# Designing a nanobody against a Pseudomonas DUF4242 domain-containing protein

The starting design is a nanobody of 117 residues: QVQLQESGGGLVEAGGSLRLSCLGSGLTSDINTMGWFRQAPGKEREFVASILSIGSITNYADSVKGRFTISRDNAKNTVYLQMSSLKPEDTAVYYCAGIYLNGEYVWGQGTQVTVSS

Its target is a DUF4242 domain-containing protein from Pseudomonas: MKRYVIERHIPRAGQMNQAELAVAARHSHQVLKGLGGDIQWLHSYVTDDKLFCIYLAESPELIRRHAQISGFPADRITEVCNVLDAGHAAC

Predicted complex (target, then binder):
Amino acid sequence: MKRYVIERHIPRAGQMNQAELAVAARHSHQVLKGLGGDIQWLHSYVTDDKLFCIYLAESPELIRRHAQISGFPADRITEVCNVLDAGHAAC
Amino acid sequence: QVQLQESGGGLVEAGGSLRLSCLGSGLTSDINTMGWFRQAPGKEREFVASILSIGSITNYADSVKGRFTISRDNAKNTVYLQMSSLKPEDTAVYYCAGIYLNGEYVWGQGTQVTVSS
């Protein structure tokens, strides 16, 4: 599987409280159960008006299918080539 | 039983605006997503917009982004589609839909929107 960043424009996303985030997460998780093991949600960053969702998937088409069923926008899907972190600085 | 009833269709001039309504009854907890689809004569039904139950999470087809706005009133079980800057190519029968978590749909009867040039 490859890693993807999905950008989702969601106005006032940063104002969602913990209960609203839980509803959104459960909804996404239930849709993912129906799609099988070729797509996996790792985590999401919630900003003022945009989500950056980190997925593993066999193809971007599965990410688009998840978006279609769930109703979450998938405004941009970008394949991750590498992850650069502080551990790289120690090499 | 789940029933969806559209209203607000009609004839409008190009560049004009129209607001569609969808009243839902019998909605179940496995329908968290409501949406609008459209079908022009001789074409397949296509996605227009969708909205989740929390109301702030929406999705739009590229062809309508910036011109159409979906909203909902959960207390009234009603979903709205505000259409602006209408074009002749927006002419279609517009269907309200409920989307089950398994990807299946429940449909309304449809409402005709005709945009004259």

All structures and binding outcomes here are computed predictions, not laboratory measurements. Residues are numbered sequentially along each chain, not by an antibody scheme.

All three of the nanobody's binding loops meet the target. In CDR1, Asn32 rests against target His27, while Thr33 hydrogen-bonds to that histidine and to the backbone of target Ser70. In CDR2, Leu52 lies against target His27, Gly71 and Phe72, Ile54 against Val23, Ile57 against Ile10 and Phe72, and Asn59 against Pro73. Leu101 of CDR3 meets target Gln30, and framework Lys65 forms a salt bridge with target Asp75. Each edit is made to the working design, the best one so far, which at first is this starting sequence.

1. Ile57Leu moves the branch point of a CDR2 side chain that rests on target Ile10 and Phe72. With this edit, the binder likely ranks below the working design. No reliable pose emerges, so the new contacts are unknown. Since the two residues are the same size, shape may be what matters here.

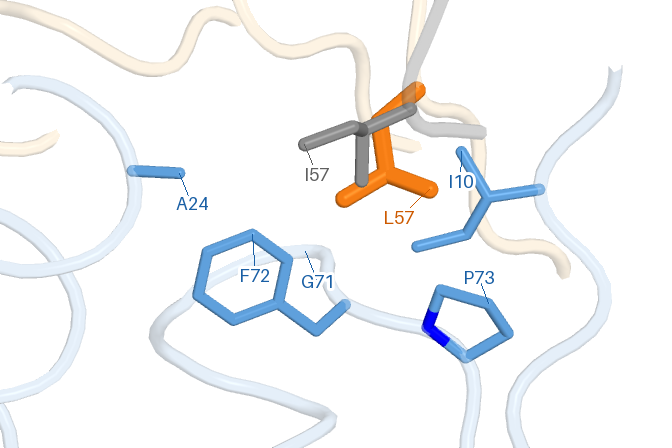
Ile57Leu is shown with the old side chain in gray, the new one in orange, and target Ile10, Ala24, Gly71, Phe72 and Pro73 in blue. In every panel, a dashed line is a polar contact in that particular model; the discussion ignores those that don't recur across predictions.

2. Asn59Val replaces the CDR2 amide lying against target Pro73 with a small, branched hydrocarbon. The edit is predicted to weaken binding. The binder cannot be placed with confidence, but asparagine's polarity or flat end may suit this spot in a way valine does not.

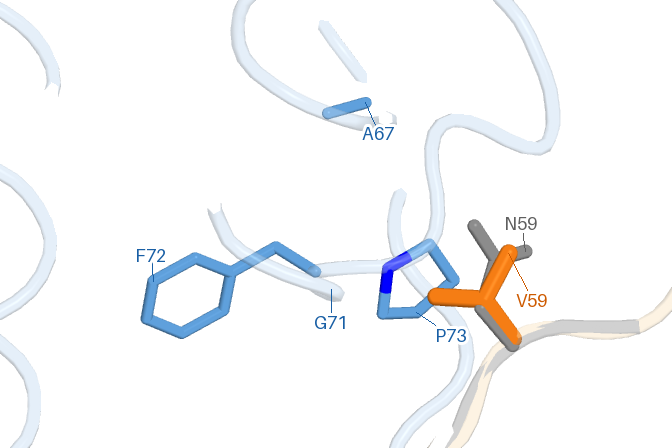
Asn59Val is laid onto the earlier design's pose, near target Ala67, Gly71, Phe72 and Pro73.

3. Asn59Phe puts an aromatic ring at the same position, in place of the amide next to target Pro73. The binder may well hold the target less avidly, according to the prediction. Aromatic rings often stack well on proline, but this design has no dependable pose, and the ring may be too large for the space.

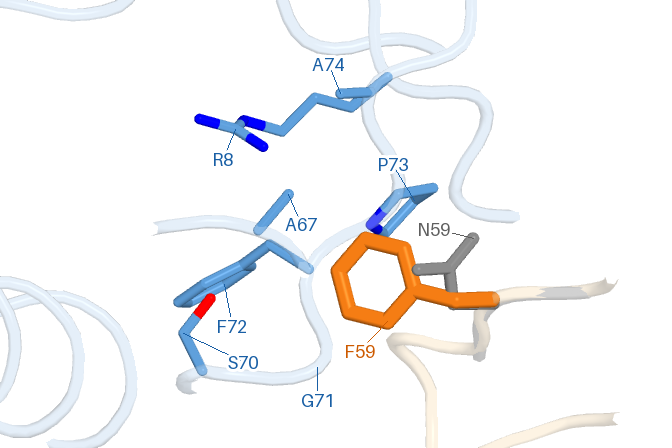
Asn59Phe is laid onto the earlier design's pose, among target residues including Arg8, Phe72 and Pro73.

4. Thr33Leu gives CDR1 a longer, nonpolar side chain where threonine hydrogen-bonds to target His27 and the Ser70 backbone. In silico, this should lower affinity for the target. The pose becomes uncertain, and this design alone cannot separate the cost of losing the hydroxyl from that of adding bulk.

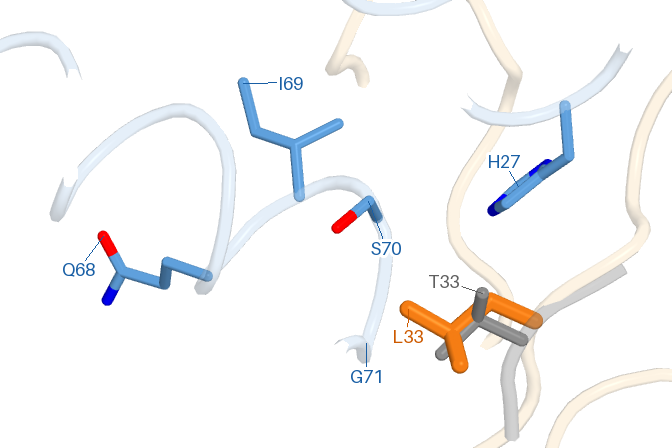
Thr33Leu is shown with target His27, Gln68, Ile69, Ser70 and Gly71.

5. Leu101Phe enlarges the CDR3 side chain that leans on target Gln30. Edited this way, the binder is expected to bind less strongly. There is no trustworthy pose from which to read contacts, though a broad, rigid ring may be hard to fit against this target helix.

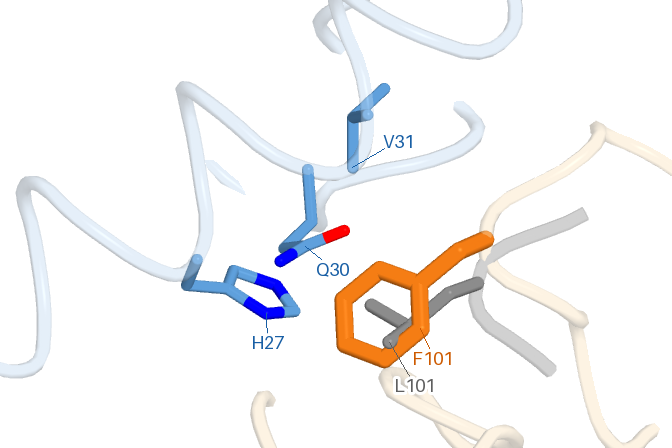
Leu101Phe appears beside target His27, Gln30 and Val31.

6. Asn59Ile exchanges the asparagine on target Pro73 for a branched side chain one carbon larger than valine. It yields a binder predicted to grip less firmly than the working design, and its placement is unresolved. Three hydrophobic replacements of different sizes now agree, which suggests that asparagine's polarity or backbone preferences matter more than size alone.

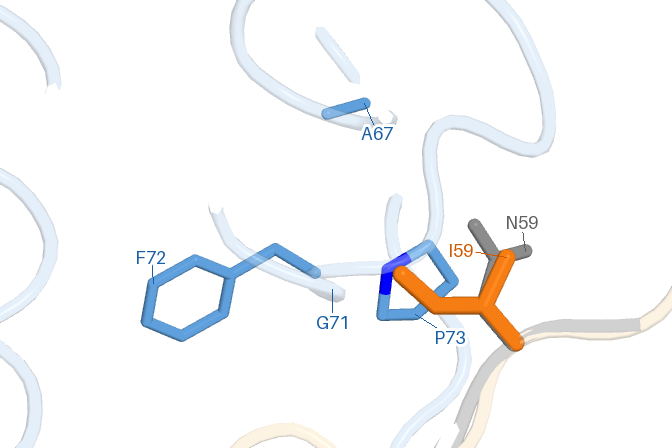
Asn59Ile is laid onto the earlier design's pose, near target Ala67, Gly71, Phe72 and Pro73.

7. Gly55Leu adds a side chain at a CDR2 position that has no consistent contact with the target. With it, the binder likely ranks above the working design, and the edit is carried forward. Leu55 lies on target Glu20, Val23 and Ala24, probably helping by burying more of that helix's surface. Elsewhere, the backbone of binder Gly103 gains a hydrogen bond to target Arg65, while Thr33 loses its bond to target His27 and Leu52 leaves target Gly71.

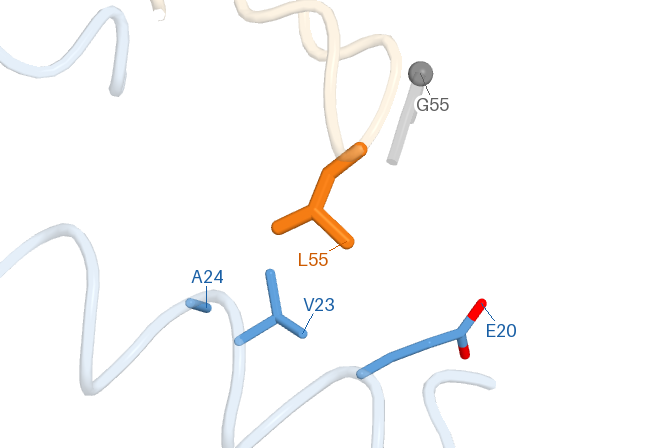
Gly55Leu is shown with target Glu20, Val23 and Ala24.

8. Leu52Phe introduces a ring where the CDR2 leucine now touches target His27 and Phe72. The edit is predicted to strengthen binding and joins Gly55Leu in the working design. Phe52 keeps both partners and also reaches target Val23, so it plausibly fills this aromatic and hydrophobic patch more completely. Binder Thr33 settles against target Ser70, while Asn32 comes away from target His27.

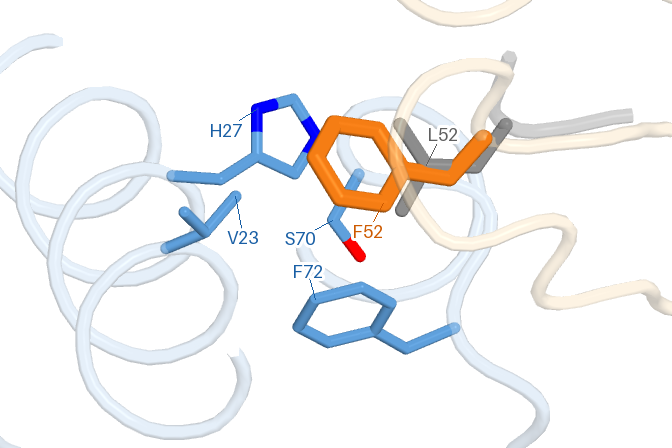
Leu52Phe is shown among target Val23, His27, Ser70 and Phe72.

9. Leu101Thr makes the side chain on target Gln30 smaller and more polar. By the prediction, the binder may well bind just as before, so Leu101 stays. Thr101 meets target Val31 as well as Gln30. The added partner brings no evident benefit, perhaps because little hangs on the packing at this site.

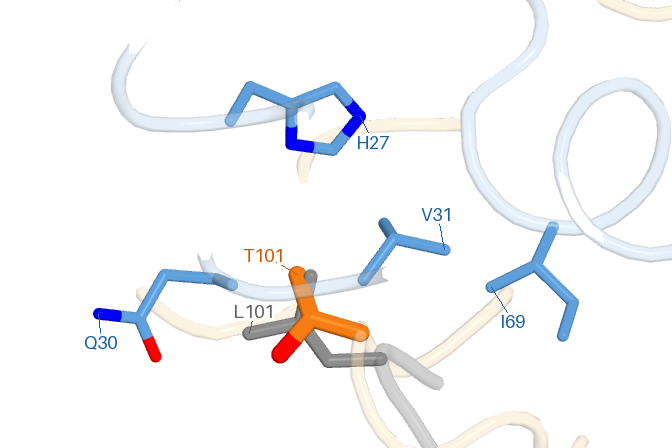
Leu101Thr appears with target His27, Gln30, Val31 and Ile69.

10. Gly103Pro changes the CDR3 glycine whose backbone hydrogen-bonds to target Arg65. In silico, this should lower affinity sharply. No convincing pose remains. Proline restricts backbone angles and lacks an amide hydrogen, so it may forbid a loop shape that glycine allows.

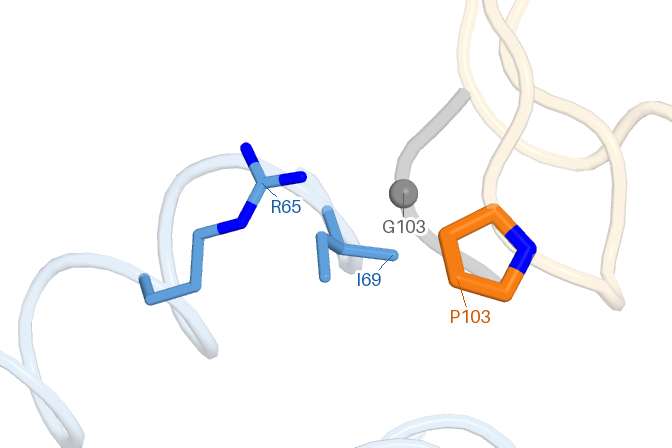
Gly103Pro is laid onto the earlier design's pose, near target Arg65 and Ile69.

11. Tyr105Asn trades a CDR3 ring that only grazes target Arg65 and Gln68 for a short amide. The edited binder is expected to bind about as strongly, and the working design is unchanged. Asn105 makes no lasting contact with the target, which suggests that the tyrosine's light touch contributes little.

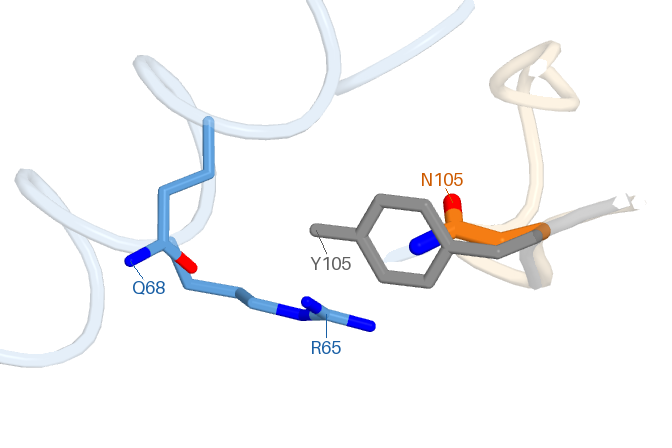
Tyr105Asn is shown with target Arg65 and Gln68.

12. Leu55Lys places a positive charge where leucine covers target Glu20, Val23 and Ala24. This yields a binder predicted to grip less firmly than the working design. Although a salt bridge to Glu20 might seem possible, Lys55 finds no stable partner on the target. Binder Asn32 now touches and hydrogen-bonds to target His27, and Phe52 reaches target Ala24, but these gains apparently do not repay the loss of leucine's packing.

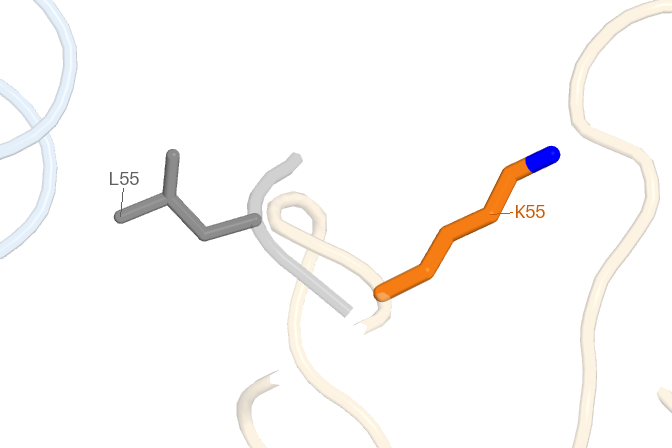
Leu55Lys is shown with the old binder laid onto the new pose and no target residue close enough to draw.

13. Thr33Val swaps a hydroxyl for a methyl in the residue that rests on target Ser70 and hydrogen-bonds to its backbone. With this edit, the binder likely ranks above the working design, and Val33 is kept alongside Phe52 and Leu55. Valine gives up the hydrogen bond but sits against both Ser70 and Gly71 of the target. It keeps threonine's compact shape and may be cheaper to bury. The leucine tried earlier was perhaps too long, although it was tested before the two CDR2 edits.

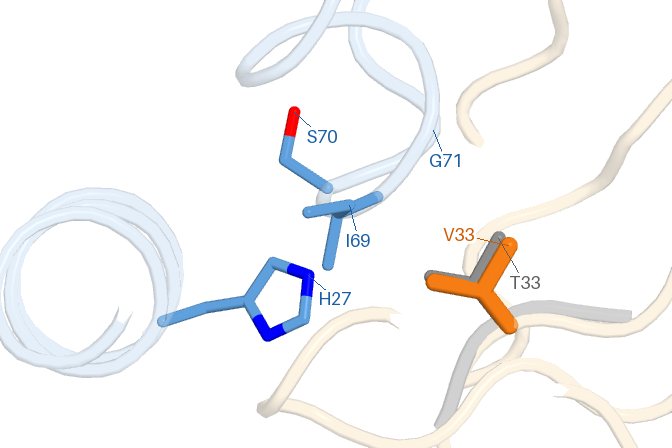
Thr33Val is shown with target His27, Ile69, Ser70 and Gly71.

14. Leu101Asn substitutes an amide of similar outline for the leucine against target Gln30. Binding is predicted to be essentially unchanged, and the edit is not kept. Asn101 only brushes target His27, Gln30, Val31 and Ile69. Together with the threonine result, this suggests that the position does not need close hydrophobic packing, and that phenylalanine's difficulty was its bulk.

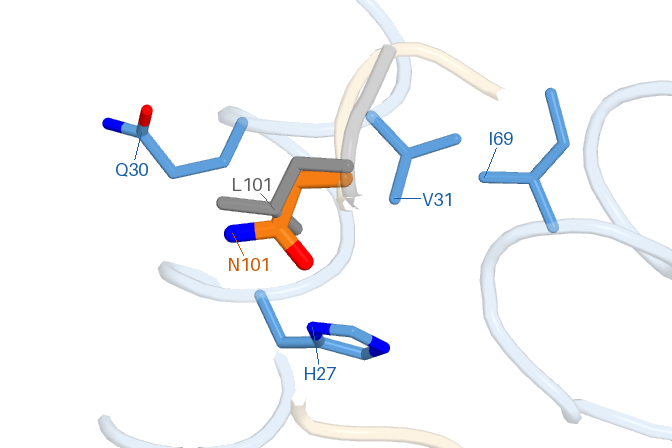
Leu101Asn appears with target His27, Gln30, Val31 and Ile69.

15. Leu55Met replaces the leucine on target Glu20, Val23 and Ala24 with a longer, unbranched hydrophobic chain. The modelled binder may well hold the target less avidly. Met55 retains all those partners and adds target Met16, so the contacts do not explain the result. One possibility is that the more flexible methionine costs more to fix in place.

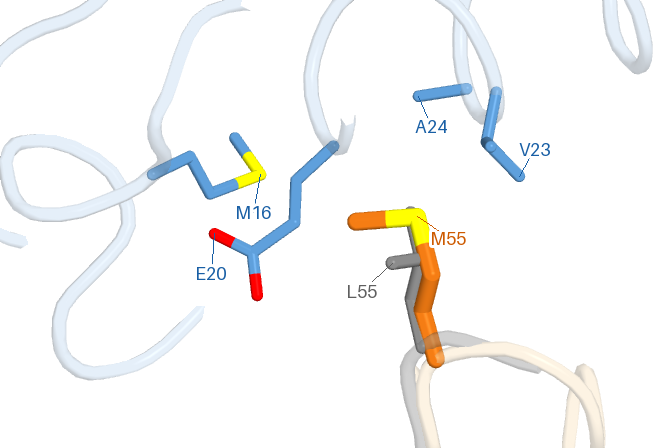
Leu55Met is shown with target Met16, Glu20, Val23 and Ala24.

16. Thr58Leu adds hydrophobic bulk to a CDR2 residue in glancing contact with target Gly71 and Pro73. In silico, this should make little difference to affinity, so Thr58 remains. Leu58 skims the same residues just as lightly, probably because the position is poorly placed to engage them.

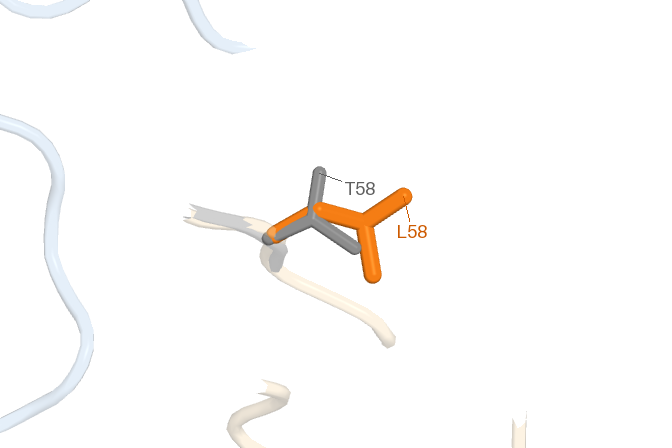
Thr58Leu is shown with no target residue near enough to be drawn.

17. Phe52Ser puts a small polar side chain in place of the ring lying among target Val23, His27 and Phe72. So edited, the binder is expected to bind far less strongly. Ser52 makes only faint contact with target Ser70 and Gly71. Binder Val33 also loses its contact with target Ser70, as does Ile99 with target Ile69. Binder Asn32 gains a hydrogen bond to the Ile69 backbone and Ile54 meets target His27, but the spread of changes suggests that the ring helps seat the whole interface.

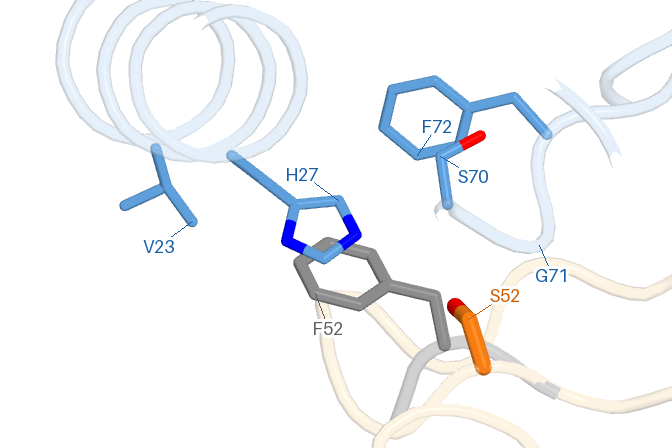
Phe52Ser is shown with target Val23, His27, Ser70, Gly71 and Phe72.

18. Ile99Phe brings an aromatic ring to the CDR3 position that rests on target Ile69 in the working design. It yields a binder predicted to grip about as firmly, and Ile99 is retained. Phe99 only grazes target Gln68 and Ile69, so snug packing here may be dispensable.

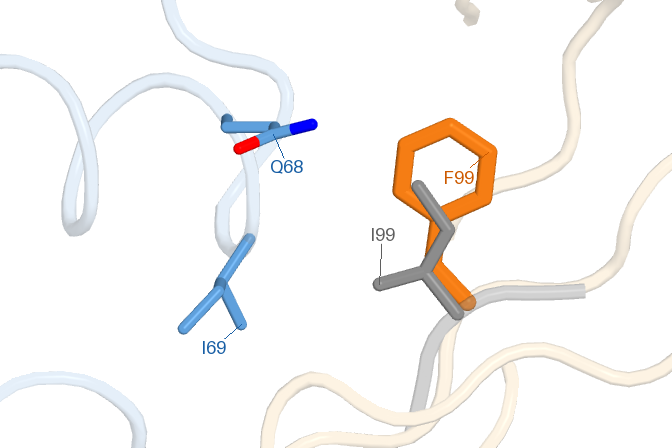
Ile99Phe appears beside target Gln68 and Ile69.

The best design overall is Thr33Val/Leu52Phe/Gly55Leu. It ranks far above the starting design in predicted binding, and its interface is modelled with confidence.

Its sequence is: QVQLQESGGGLVEAGGSLRLSCLGSGLTSDINVMGWFRQAPGKEREFVASIFSILSITNYADSVKGRFTISRDNAKNTVYLQMSSLKPEDTAVYYCAGIYLNGEYVWGQGTQVTVSS

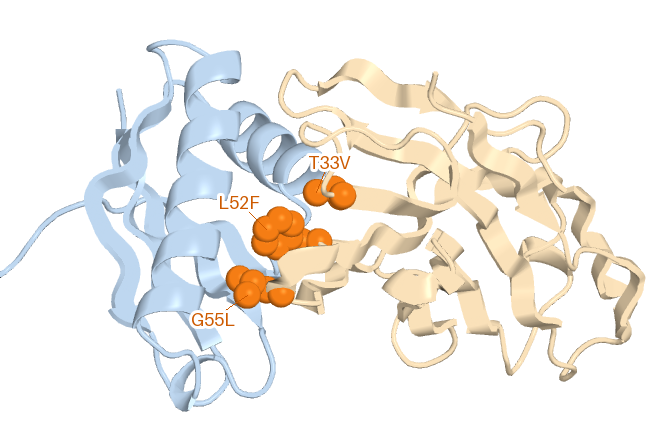
The whole final complex is shown with the target in pale blue, the binder in pale orange, and the side chains of Thr33Val/Leu52Phe/Gly55Leu as orange spheres.

Against this target, the predictions favor well-fitted nonpolar side chains, mostly in CDR2, covering the helix around target Val23 and the stretch around Phe72. They favor an aromatic ring at binder position 52, spanning target Val23, His27 and Phe72; leucine at 55, on target Glu20, Val23 and Ala24; and a compact valine at 33, against target Ser70 and Gly71. They also favor keeping binder Ile57 on target Ile10 and Phe72, polar Asn59 on target Pro73, and glycine rather than proline at 103. The contact of binder Ile54 with target Val23 and the salt bridge from Lys65 to target Asp75 persist, but no edit tests their worth.

Binder positions 58, 99 and 105 each tolerate the one replacement tried, and 101 accepts small polar residues, all without predicted gain. The predictions argue most strongly against serine at 52 and proline at 103. They also disfavor lysine or methionine at 55, leucine at 33 or 57, hydrophobic replacements at 59, and phenylalanine at 101. Added hydrophobicity appears to help only where its size and shape suit the surface opposite.